Q: A phenylalanine stands out among the prolines and aspartates in the tail of this target, an AlpA family transcriptional regulator from Pseudomonadota. The binder is an antibody Fv.

Target: MHPNSNPQSRDHLIDIKTVCATLCRSRASLYRDIQRGEFPKPIKLGNSSRWRMSDLNKIIDPDFPKAA

Starting design: VH: EVQLVESGAEVKKPGSSVKVSCKASGDSFSRKIYSWVRQAPGQGLEWMGGILPILGSTNYAQKFQGRVTITADESTSTAYMELSSLRSEDTAVYYCARVATRRIGPGEYEAVIAVWGQGTTVTVSS VL: QSALTQPASVSGSLGQSVTISCTGSSSDVGGSGLVSWYQQHPGKAPNLMIYDTNRVSGVSNRFSGSKSGNTASLTISGLQAEDEADYYCSSALSLLYQVFGGGTKLTVL

Predicted complex (target, then binder):
Amino acid sequence: MHPNSNPQSRDHLIDIKTVCATLCRSRASLYRDIQRGEFPKPIKLGNSSRWRMSDLNKIIDPDFPKAA
Amino acid sequence: EVQLVESGAEVKKPGSSVKVSCKASGDSFSRKIYSWVRQAPGQGLEWMGGILPILGSTNYAQKFQGRVTITADESTSTAYMELSSLRSEDTAVYYCARVATRRIGPGEYEAVIAVWGQGTTVTVSS
Amino acid sequence: QSALTQPASVSGSLGQSVTISCTGSSSDVGGSGLVSWYQQHPGKAPNLMIYDTNRVSGVSNRFSGSKSGNTASLTISGLQAEDEADYYCSSALSLLYQVFGGGTKLTVL
Repeated sequence: MHPNSNPQSRDHLIDIKTVCATLCRSRASLYRDIQRGEFPKPIKLGNSSRWRMSDLNKIIDPDFPKAA
Repeated sequence: EVQLVESGAEVKKPGSSVKVSCKASGDSFSRKIYSWVRQAPGQGLEWMGGILPILGSTNYAQKFQGRVTITADESTSTAYMELSSLRSEDTAVYYCARVATRRIGPGEYEAVIAVWGQGTTVTVSS
Repeated sequence: QSALTQPASVSGSLGQSVTISCTGSSSDVGGSGLVSWYQQHPGKAPNLMIYDTNRVSGVSNRFSGSKSGNTASLTISGLQAEDEADYYCSSALSLLYQVFGGGTKLTVL
């Protein structure tokens, strides 16, 4: 049996450390991008900032070559 | 179809710099990832660095850190690679490449080079 | 840094099969690592053939990819003269960091 494949139920929240590592950005650069409107604002959970995985699609277009 | 068209061949003296351009066709230049890969005569492929233009995020192979600069101009859909302090061993074909990506989980991506430029021959000689 | 190891050369007769190996670390090849394969004819840019076990649209069904442990393999069946080329494996260690194997020259006898 395949695991649950519903993409919306798996659009996990990721922290700033993960965002910065994925995009090769410093925290300072990332917050500067947010201030300029060039990166999505975080979801605030108390004192923590989180982003949805789908927020990265606004920065990186996912694509892969078609398989035969 | 996406194409990457690189600038023409260069002949350079040792100690100088070269800047190779790579014009991308198609949509979404700023949100695609571009890499530079070189190949010296009779040698294998060597990754030099890459860029995500929308953020200006770059990463370079340690071997080239300090000598390579990769940039992008979003208005012309063009990536650039500049290599300084050239030596004879920098004689190579320099490819630009577009990296295709997909998500596989939280903070997890897979990447492959999907499109290659035609290559730019840089010859460094006295 | 991680390295991908390929044999320097392989050969096979027309109509036979060959397999080119690519061995790396568990993070490069094993586990969830994705290995891609590129074909390069002399004087030409490399061309993506396989990613993981998926053949790119338009690539002959004679080409296949597989993985076991920390070794990925490219198998070419029904060898033809035009298969004579250099073959590279590659793995992306991050979105902005990739490594290549040293390349394998395939000679068709």

How does the antibody hold that tail?

A: Every structure and every shift in binding here is a model's prediction, not a measurement. Numbering runs sequentially along each chain, and antibody residues carry VH or VL. The phenylalanine, target F64, sits between CDR-H3 and VL Y51. CDR-H1 meets the acidic target residues D61 and D63, while CDR-H2 covers target L23, I59 and I60.

Q: What does VH I54E do in CDR-H2?

A: Predicted affinity falls. VH I54 rests against target I59, one hydrophobic side chain on another. With glutamate, the complex has no reliable predicted arrangement, so its new contacts are unknown. The likely cost is putting a charge against a nonpolar surface. Isoleucine stays.

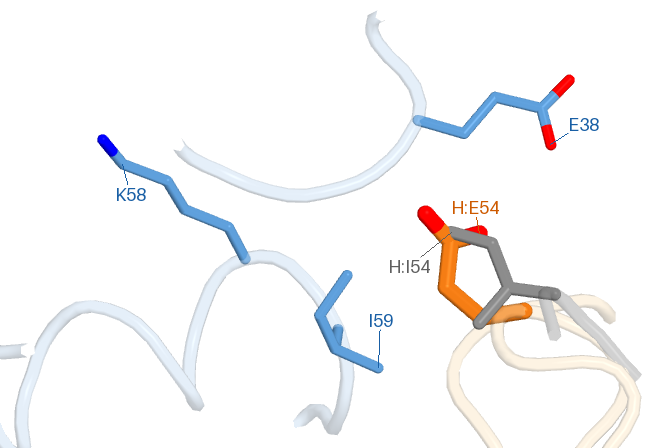
VH I54E is laid onto the earlier design's pose, with the old side chain gray, the new one orange and target E38, K58 and I59 blue. Each close-up shows one of several predicted models, with close polar atoms joined by dashes; a bond that most other predictions lack is treated as absent in the text.

Q: And VH R102K, in CDR-H3?

A: Predicted affinity is about the same. Arginine lies against target F64, and lysine does too. Both offer a flexible carbon stem ending in a positive charge, which suggests that this contact does not require arginine's particular head group. The change is not kept.

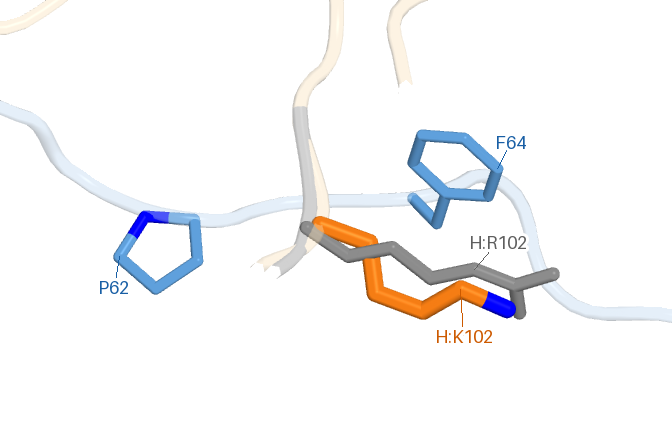
VH R102K is shown beside target P62 and F64.

Q: What about VH V99K, earlier in that loop?

A: It leaves predicted affinity roughly level. Valine only grazes target D63, and lysine finds no lasting partner, despite the acid nearby. Elsewhere, VH L52 loses contact with target I60, and VH A114 with target P65, at no evident cost. The starting sequence remains the best design so far.

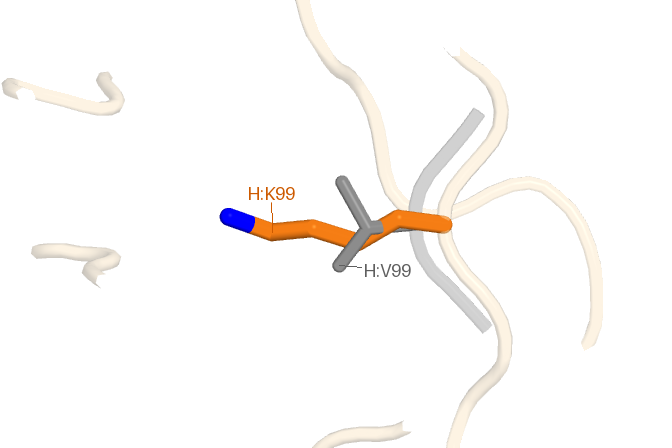
VH V99K is shown with no target residue close enough to draw.

Q: How does VH L52V fare in CDR-H2?

A: This step lowers predicted affinity. Leucine reaches target I60, whereas the valine variant cannot be placed with confidence. Valine is also hydrophobic, but it is shorter and branches next to the backbone, so it may fill the space or support the loop less well. Leucine is retained.

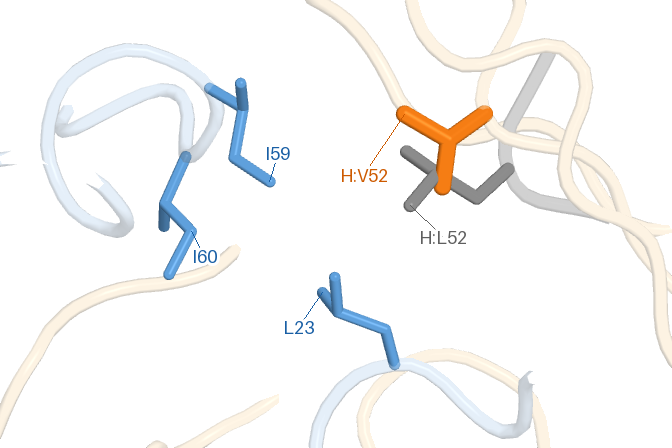
VH L52V appears with target L23, I59 and I60.

Q: What happens with VH R103K together with VL L34I/R55I?

A: Predicted affinity falls, and the set is dropped. Beforehand, VH R103 lies against target M53 and hydrogen bonds to its backbone. VL L34 in CDR-L1 brushes target F64, and VL R55 in CDR-L2 touches target A68 and pairs with it backbone to backbone. The variant gives no dependable pose, and the loss cannot be assigned to any one change.

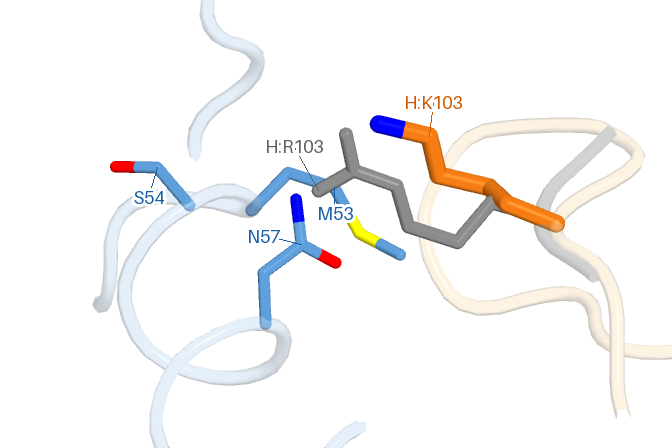
VH R103K is shown near target M53, S54 and N57.

Q: And an aromatic ring in CDR-H3, with VH R102F?

A: The result is a fall in predicted affinity. Arginine's neighbour is target F64, but no trustworthy pose emerges to show the two rings pairing. Since lysine is tolerated here, the position seems to suit a flexible, positively charged side chain better than a rigid ring. Arginine stays.

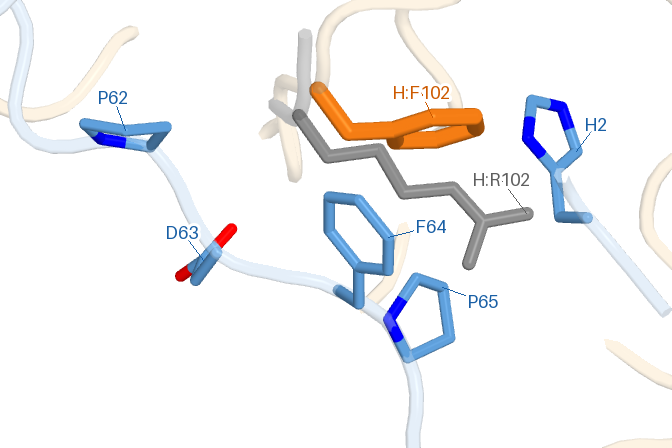
VH R102F is drawn with target H2, P62, D63, F64 and P65.

Q: What comes of adding a side chain in CDR-H2, with VH G56Q?

A: Predicted affinity hardly moves. Glycine skims target R25, and glutamine does no more than that. VH S28 gains some packing against target D61, without a clear benefit. The position apparently has room for a side chain, but the change is not carried forward.

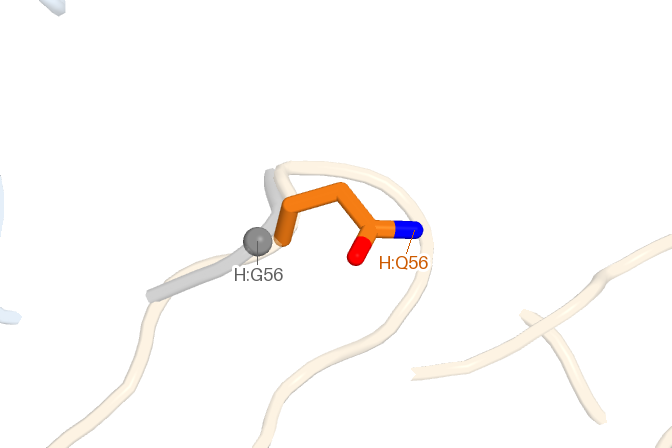
VH G56Q appears without target residues, none being near enough to draw.

Q: What about its neighbour, with VH L55D?

A: Here predicted affinity falls. Leucine nestles among target L23, R25, D33 and I59, and its backbone hydrogen bonds to R25. The aspartate variant has no convincing placement. Although it could in principle pair with target R25, it offers less nonpolar surface and would bring a negative charge near target D33, which probably matters more. Leucine stays.

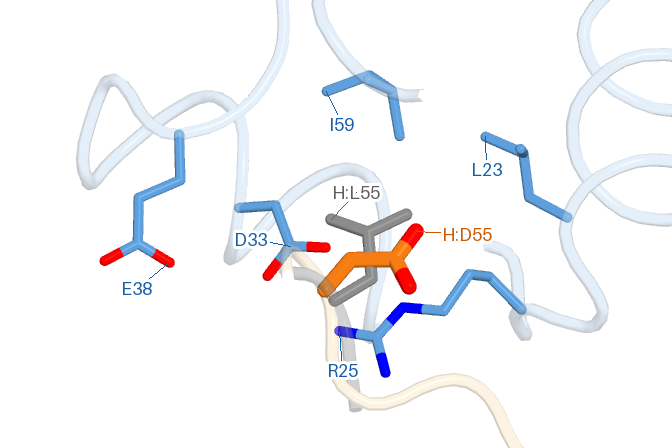
VH L55D is laid onto the earlier design's pose among target L23, R25, D33, E38 and I59.

Q: What does VL L96F do in CDR-L3?

A: Predicted affinity rises. Leucine touches only target C24, while phenylalanine keeps that contact and also reaches target L23. The larger ring seems to cover more of this hydrophobic patch, which CDR-H2 also contacts. This variant becomes the best design so far.

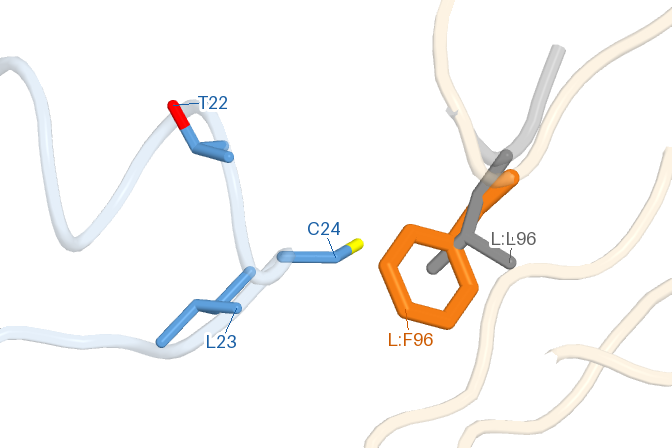
VL L96F is shown with target T22, L23 and C24.

Q: On that background, how does VH S57F fare in CDR-H2?

A: It brings predicted affinity down. Serine hydrogen bonds to the backbone of target L23 and lies against target R25. Phenylalanine touches target L23, R25 and D33, but has no hydroxyl to make the bond. VH L55 also loses its backbone bond to target R25 and its contact with D33. The added packing apparently fails to repay those losses, so serine stays.

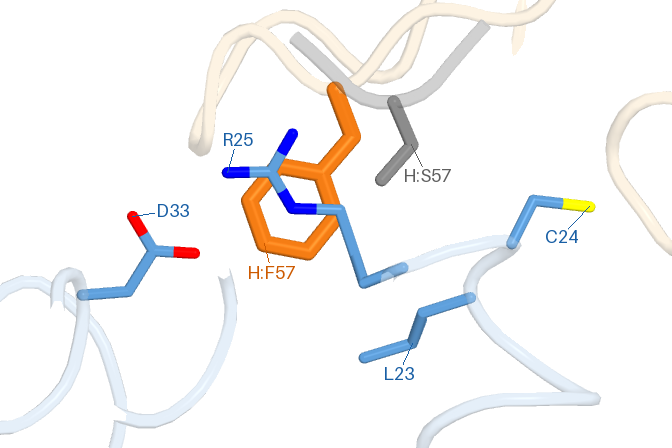
VH S57F appears beside target L23, C24, R25 and D33.

Q: And reversing a charge in CDR-H3, with VH R103E?

A: That raises predicted affinity. In the best design so far, arginine simply rests on target M53, and glutamate does the same. The differences lie elsewhere: VH Y109 gains a hydrogen bond to target N57 and packing against target I60, while VH R31 gains a bond to the backbone of target K58. Packing is lost between VH K32 and target D63, and between VH L52 and target I60. The benefit may therefore come from the loops settling differently. VH R103E is carried forward with VL L96F.

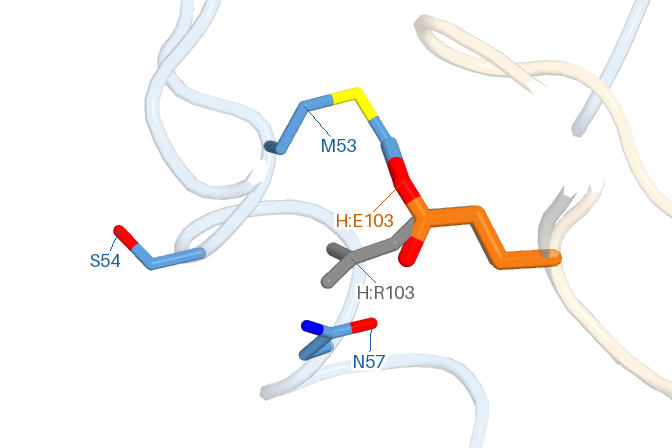
VH R103E is drawn with target M53, S54 and N57.

Q: What does VH S57D do?

A: Predicted affinity falls sharply. Serine donates a hydrogen bond to the backbone of target L23, and with aspartate the model finds no reliable pose. A charged aspartate side chain cannot act as that donor, and neither can phenylalanine, so both results point to the value of a small hydroxyl here. The change is dropped.

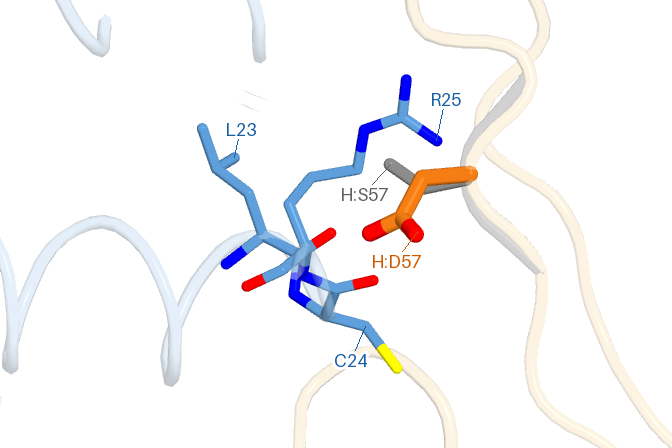
VH S57D is laid onto the earlier design's pose near target L23, C24 and R25.

Q: How about VH K32N/S57Q combined with VL N54L?

A: There is a large fall in predicted affinity. VH K32 in CDR-H1 forms salt bridges with target D61 and D63, VH S57 bonds to the backbone of target L23, and VL N54 in CDR-L2 touches target A67. The variant's placement is too uncertain to read contacts from. Losing the positive charge and lengthening the serine are both plausible costs, but this step cannot separate the three changes. None is kept.

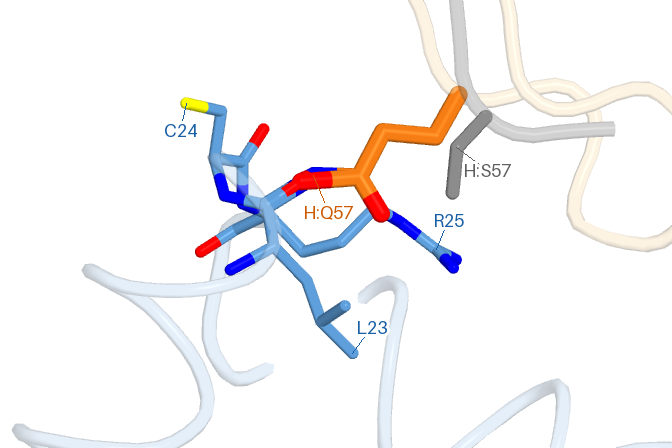
VH S57Q is shown with target L23, C24 and R25.

Q: What follows from VH I104T/E108T in CDR-H3, with VL A92S in CDR-L3?

A: Predicted affinity rises. None of the original residues has a stable contact with the target. Afterwards, VH T108 just grazes target M53, the other two still have no steady partner, and VH V112 loses its contact with target P65. These contacts do not explain the gain, and no single change can take the credit. All three join the best design so far.

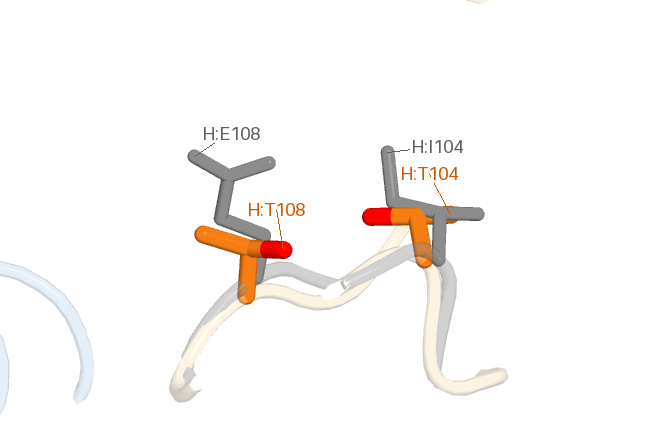
VH I104T/E108T is shown with no target residue near enough to draw.

Q: And VH A111G, in CDR-H3?

A: Predicted affinity holds about steady. Alanine and glycine both make only glancing contact with target F64, and VH S57 picks up a contact with target C24. The methyl group seems to matter little, and the change is not adopted.

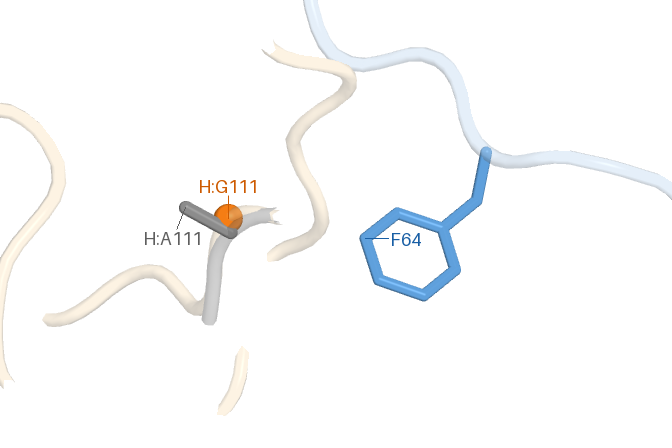
VH A111G appears beside target F64.

Q: Which design comes out best overall?

A: The one carrying VH R103E/I104T/E108T and VL A92S/L96F. Its predicted affinity is far above that of the starting design, and its interface is modelled with confidence.

Final design: VH: EVQLVESGAEVKKPGSSVKVSCKASGDSFSRKIYSWVRQAPGQGLEWMGGILPILGSTNYAQKFQGRVTITADESTSTAYMELSSLRSEDTAVYYCARVATRETGPGTYEAVIAVWGQGTTVTVSS VL: QSALTQPASVSGSLGQSVTISCTGSSSDVGGSGLVSWYQQHPGKAPNLMIYDTNRVSGVSNRFSGSKSGNTASLTISGLQAEDEADYYCSSSLSLFYQVFGGGTKLTVL

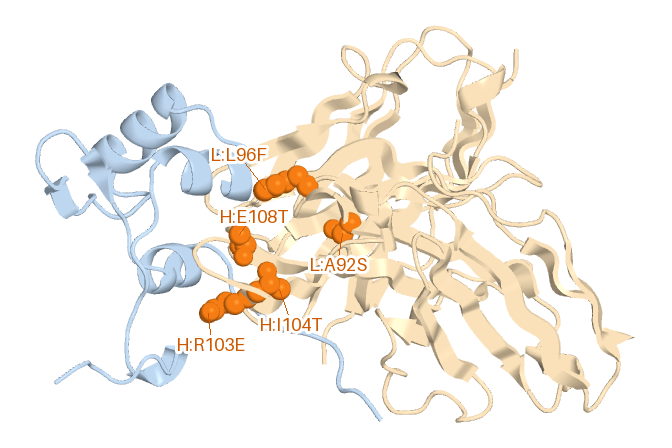
The whole final complex is shown with the target pale blue, the binder pale orange and the side chains that differ from the start as orange spheres.

Q: So what does this target want from a binder?

A: The predictions favor hydrophobic cover for target L23, C24 and I59, supplied by VH I54, VH L55 and the ring of VL F96. Beside that patch they favor leucine over valine at VH 52, and a small hydrogen bond donor, serine, at VH 57.

Target D61 and D63 are met by positive charges from VH R31, K32 and R98. Target F64 and P65 are enclosed by CDR-H3 and VL residues including Y51, with arginine or lysine suiting VH 102. Around target M53 and N57, the predictions favor glutamate at VH 103, which in the final model joins VH Y109 in touching the first and hydrogen bonding to the second. VH T104, VH T108 and VL S92 are supported only as a group.

They argue against acids at VH 54, 55 and 57, and against phenylalanine at VH 57 or 102, even where a nearby target residue looks like a natural partner.